User: The target is an XRE-family transcriptional regulator from Erwinia, possibly just one domain: MKTLLQVYFGKRVALLRKDKHLTQEALAEACDLNRTYLSGLETGKRNPSLSTISKLAKALGIQMKEIFI
The starting antibody Fv is: VH: QVQLVQSGAEVKKPGSSVKVSCKASGGSLIDAHVGWVRQAPGQGLEWVGSVVPLIEIANYARKFQGRVTITADKSSNIAYMELTSLRFEDTAVYYCARKVELLSSLADDDEYREEEVWGQGTTVTVSS VL: QSALTQPPSASGSPGQSVTISCTGTYNDIEGTPRVSWYQQHAGKVPKLMIFEVSKRPSGVPDRFSGSKSGNTASLTVSGLQAEDEADYYCSSYSRRLGEWVFGGGTKLTVL
Where does it sit?

Advisor: On a mostly helical surface. The heavy chain (HC) covers target L4, L5, Y8, F68 and I69 with its first two CDRs, while its third runs along K11 to D19 and reaches T43. The light chain (LC) meets target D19, K65, E66 and I69. Numbering is sequential along each chain. All structures and outcomes here are a model's predictions, not measurements.

User: What does HC D31E+Y112I do?

Advisor: By the model, binding is about as likely as before, so the parent sequence stays. HC E31, like D31, only grazes the target. HC I112 loses the tyrosine's hydrogen bond to target D19 but keeps L15 and adds K18, possibly an even trade.

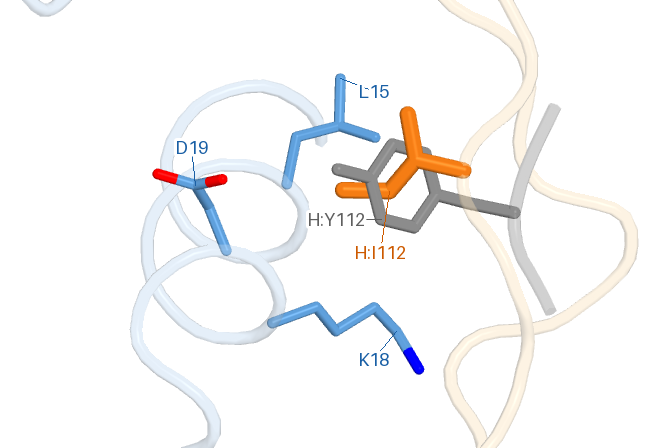
HC Y112I near target L15, K18 and D19, with the old side chain gray, the new one orange and target residues blue. Here and below, any dashes link polar atoms that lie close in one sampled model; only those that persist from model to model count as bonds in the text.

User: And LC G98N?

Advisor: The predicted chance of binding hardly moves, and the edit is dropped. The glycine's backbone hydrogen bond to target K65 gives way to simple contact, and HC D108 loses its salt bridge to target R17.

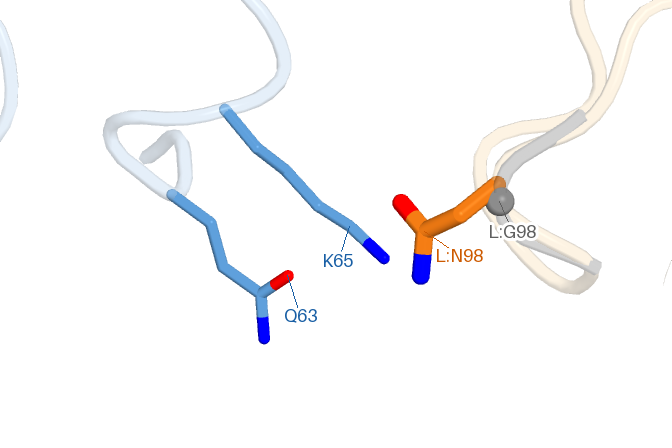
LC G98N near target Q63 and K65, with the old binder laid onto the new pose.

User: What about LC R34Q?

Advisor: This mutant is less likely to bind, by the model, and is set aside. LC R34 forms a salt bridge with target D19, despite lying near the positive R12. Neutral glutamine cannot, which may be why no reliable pose emerges.

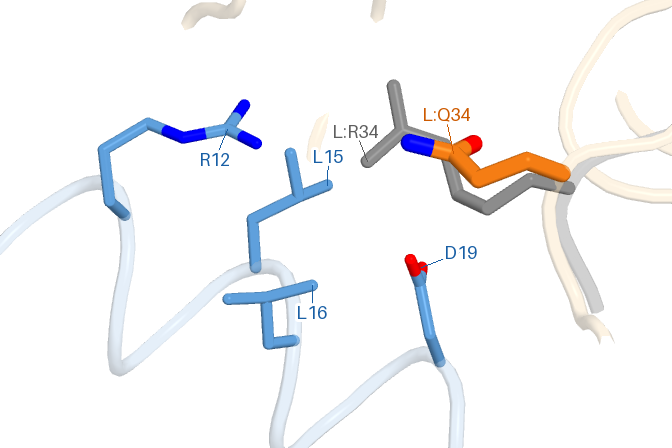
LC R34Q laid onto the earlier pose, near target R12, L15, L16 and D19.

User: HC D110G?

Advisor: The model finds it about equally likely to bind, so the parent sequence stands. Aspartate and glycine both merely brush target K18, suggesting that this side chain contributes little here.

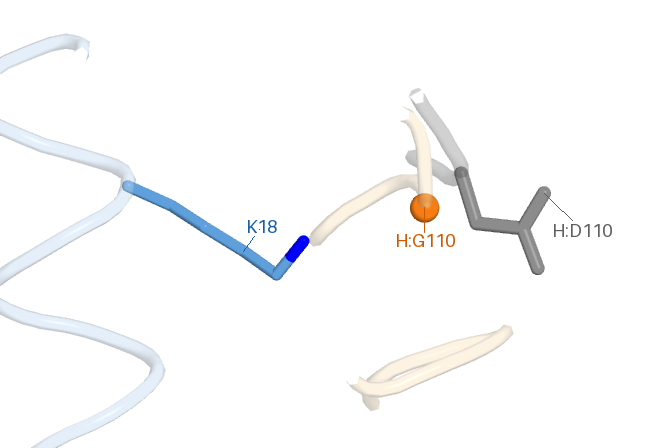
HC D110G beside target K18.

User: How does HC H33P fare?

Advisor: Binding becomes far less likely, by the model, and it is discarded. HC H33 hydrogen-bonds to target Y8 and nestles against Y8, F68 and I69. Proline lacks that polar ring and constrains the backbone, and the model cannot place the mutant with confidence.

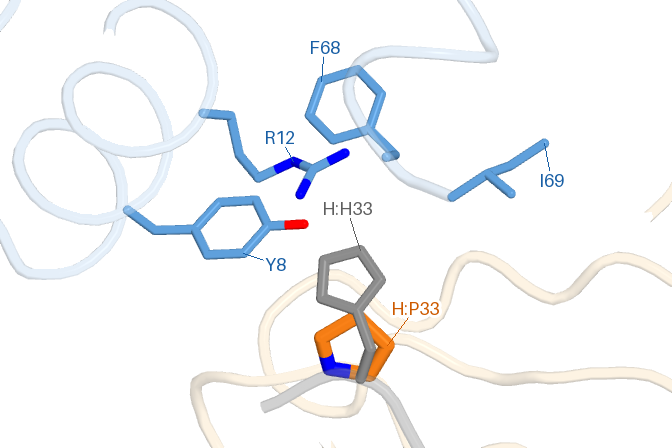
HC H33P laid onto the earlier pose, near target Y8, R12, F68 and I69.

User: And HC V100W?

Advisor: It is far less likely to bind, by the model, and is not kept. The valine only skims target K11, yet tryptophan leaves no dependable pose. There is probably no room for so large a ring.

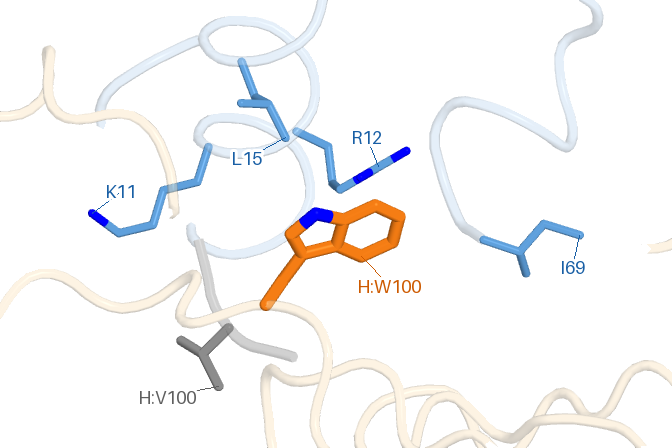
HC V100W near target K11, R12, L15 and I69.

User: What does HC L106Y do?

Advisor: The model rates it more likely to bind, and it becomes the parent sequence. Leucine rests against target T43 alone. Tyrosine also reaches A14 and E42, hydrogen-bonds to the E42 backbone, and bonds to R17 through its own backbone. The broader ring seems to fill this surface better.

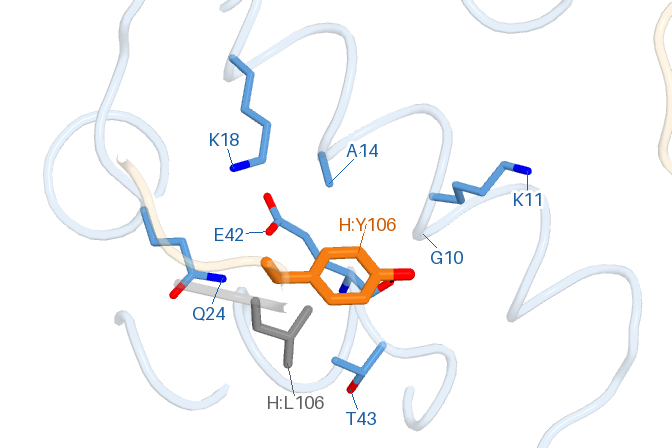
HC L106Y near target K11, A14, E42 and T43.

User: And HC I55V?

Advisor: Binding is more likely, by the model, so this edit is carried forward too. Both side chains touch target F68, but HC N59 now hydrogen-bonds to the F68 backbone. The smaller valine may let the loop settle closer.

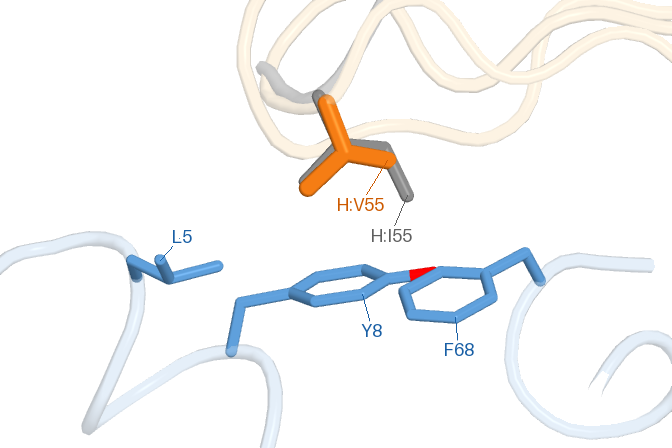
HC I55V near target L5, Y8 and F68.

User: What about HC H33P+Y106L?

Advisor: The pair is far less likely to bind, by the model, and is rejected. It removes the histidine's bond to target Y8 and the tyrosine's spread over A14 and E42, leaving no trustworthy pose. Each substitution has already proved unfavorable separately.

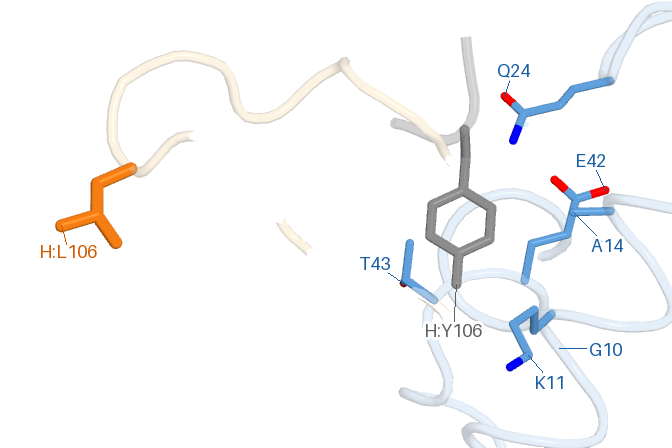
HC Y106L laid onto the earlier pose, near target A14, E42 and T43.

User: HC L54Y?

Advisor: The modelled likelihood of binding falls sharply, so leucine stays. It fits against target L4, L5 and Y8, whereas tyrosine retains only L4. This hydrophobic patch appears to suit a compact aliphatic side chain better.

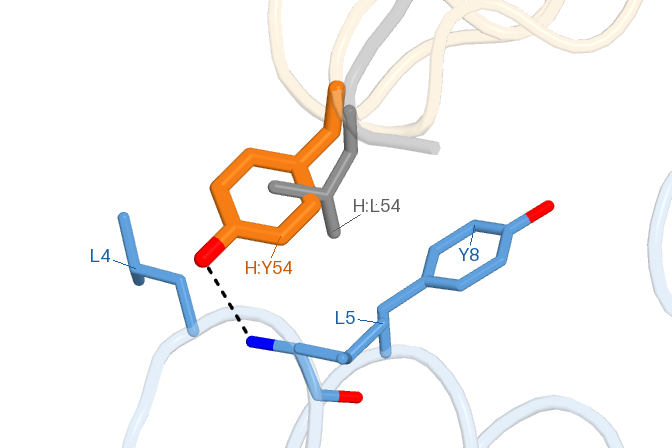
HC L54Y near target L4, L5 and Y8.

User: How about LC P33N?

Advisor: This one is more likely to bind, by the model, and joins the parent sequence. Proline simply lies against target D19, while asparagine hydrogen-bonds to it through the backbone, and LC T32 gains a bond to D19 too. Removing proline frees a backbone NH, a plausible explanation.

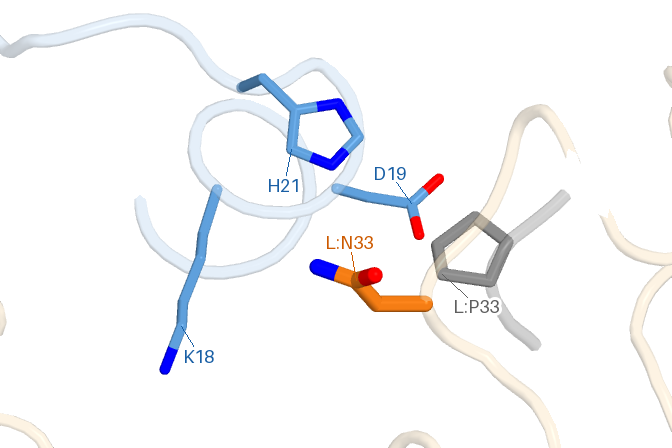
LC P33N near target K18, D19 and H21.

User: What happens with HC Y112V plus LC R95Y?

Advisor: Together they are more likely to bind, by the model, and both are kept. HC V112 maintains contact with target L15. LC R95 has salt bridges to target D19 and E66 but sits near the positive K20; tyrosine instead hydrogen-bonds to D19 and leans on K20 and I62. LC R34 also gains a bond to the target I69 backbone. Relieving repulsion may help, but neither edit can be credited alone.

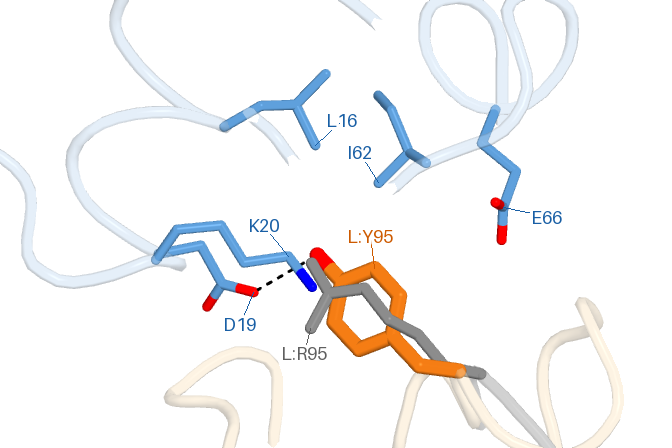
LC R95Y near target D19, K20, I62 and E66.

User: And HC H33Q?

Advisor: By the model, it is less likely to bind, so histidine remains. Glutamine loses the hydrogen bond to target Y8 and the contacts with Y8, R12 and F68, just brushing I69. Polarity alone seems no substitute for the ring.

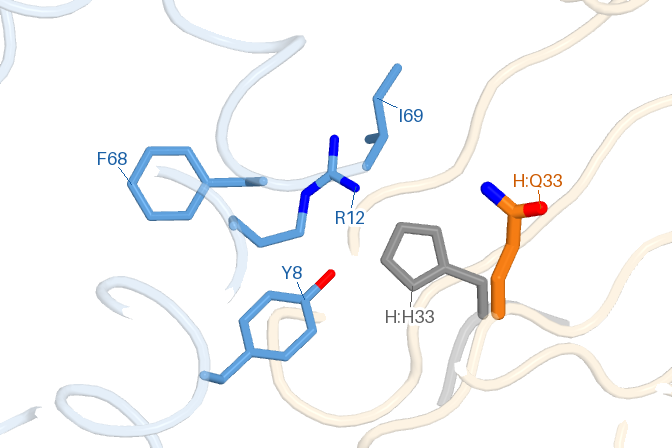
HC H33Q near target Y8, R12, F68 and I69.

User: LC R34K?

Advisor: It is far less likely to bind, by the model, and is dropped. Lysine keeps the charge and touches target D19 and I69, but loses the I69 backbone hydrogen bond, while HC H33 loses its close fit against target Y8 and R12. Arginine's reach and broad bonding group probably matter beyond charge.

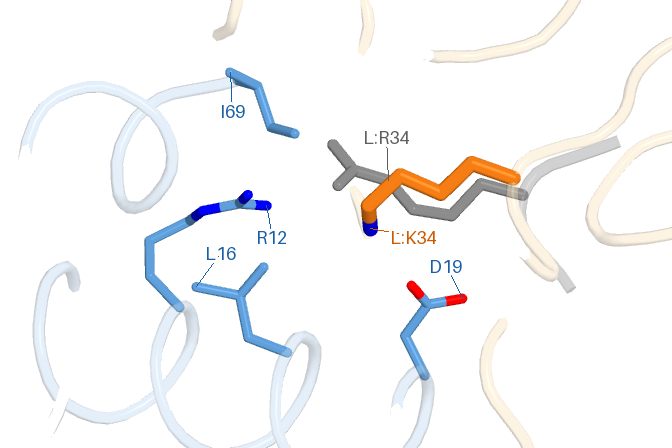
LC R34K near target R12, L16, D19 and I69.

User: What does HC L103P do?

Advisor: The predicted likelihood is essentially unchanged, and the parent sequence stays. Proline gives up target L15 and only grazes K11, but LC R34 picks up L15, perhaps compensating.

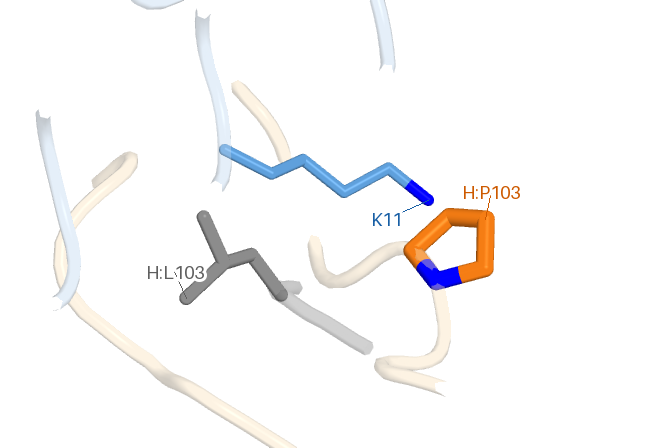
HC L103P beside target K11, with the old binder laid onto the new pose.

User: And LC R34Y?

Advisor: The model makes binding far less likely, so arginine is retained. Tyrosine removes the like-charge pairing and hydrogen-bonds to target R12 and, through its backbone, D19. However, the I69 backbone bond disappears and HC H33 loses its hold on target Y8, which apparently outweighs the gains.

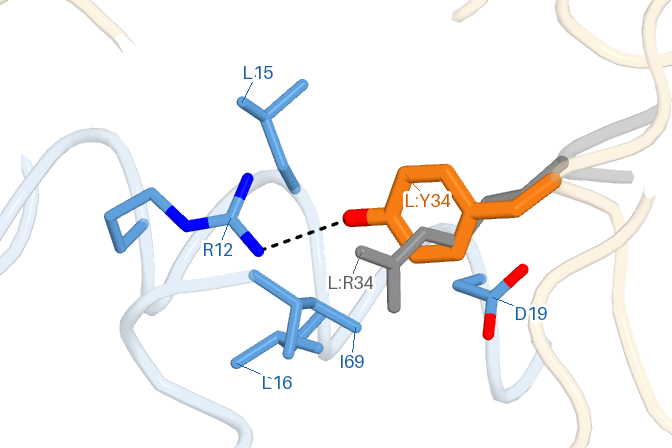
LC R34Y near target R12, D19 and I69.

User: HC I57F?

Advisor: This mutant is less likely to bind, by the model, and is left behind. Phenylalanine extends from target F68 to K65 and I69, while HC V52 loses F68. Crowding is possible, but the contacts do not clearly explain the decline.

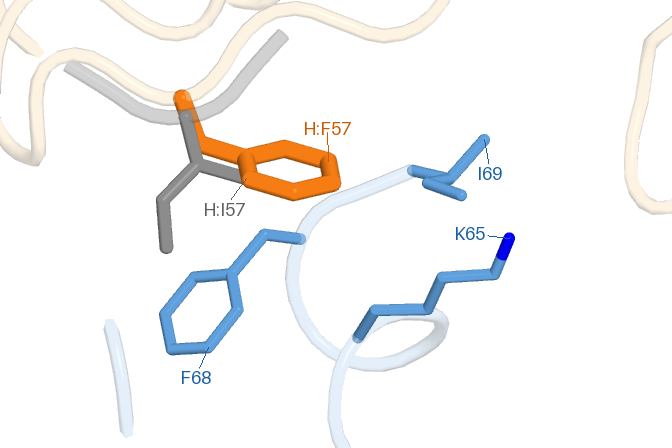
HC I57F near target K65, F68 and I69.

User: What about HC L54F+N59G?

Advisor: Binding is far less likely, by the model, and neither edit is kept. HC F54 still touches target L4, L5 and Y8, but HC G59 nearly lets go of target I69, and HC H33 loses Y8. The ring may displace its neighbors, though the two effects cannot be separated.

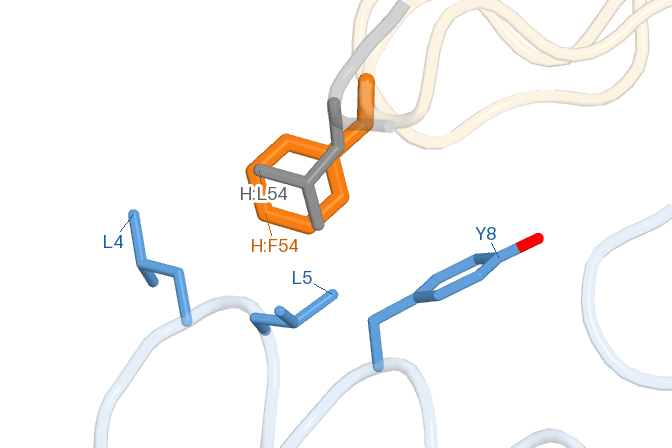
HC L54F near target L4, L5 and Y8.

User: Which design comes out best overall?

Advisor: The one carrying HC I55V+L106Y+Y112V and LC P33N+R95Y. By the model, it is far more likely to bind than the start, with a confidently predicted interface.
Its sequence is: VH: QVQLVQSGAEVKKPGSSVKVSCKASGGSLIDAHVGWVRQAPGQGLEWVGSVVPLVEIANYARKFQGRVTITADKSSNIAYMELTSLRFEDTAVYYCARKVELLSSYADDDEVREEEVWGQGTTVTVSS VL: QSALTQPPSASGSPGQSVTISCTGTYNDIEGTNRVSWYQQHAGKVPKLMIFEVSKRPSGVPDRFSGSKSGNTASLTVSGLQAEDEADYYCSSYSYRLGEWVFGGGTKLTVL

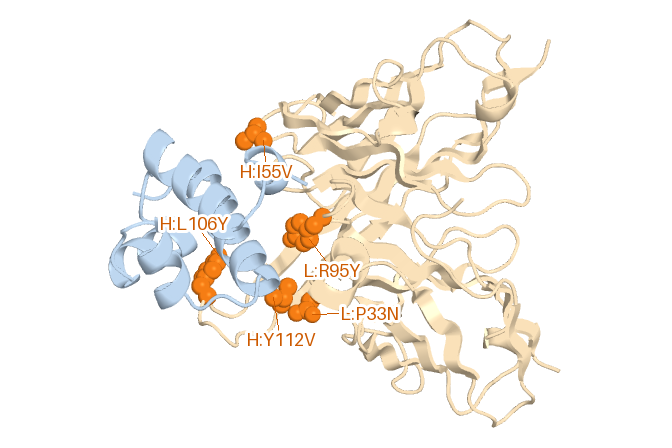
The final complex, with the target pale blue, the binder pale orange and side chains that differ from the start as orange spheres.

User: So what does this target want from a binder?

Advisor: The predictions favor a snug cover over target L4, L5, Y8, F68 and I69: histidine at HC 33 bonding to Y8, leucine at HC 54, valine at HC 55 and isoleucine at HC 57. They favor tyrosine at HC 106, spanning target A14, E42 and T43. HC E101 and D108 pair with target R12 and R17 in the best design, though neither is tested by an edit.

Around target D19, they favor hydrogen-bond donors, including the backbone of LC N33, and arginine specifically at LC 34, which reaches the target I69 backbone. Tyrosine at LC 95 is favored together with valine at HC 112.

They disfavor replacing HC H33 or LC R34, and putting aromatic bulk at HC 54, 57 or 100. New contacts seem to be worth little when they cost the hold on target Y8.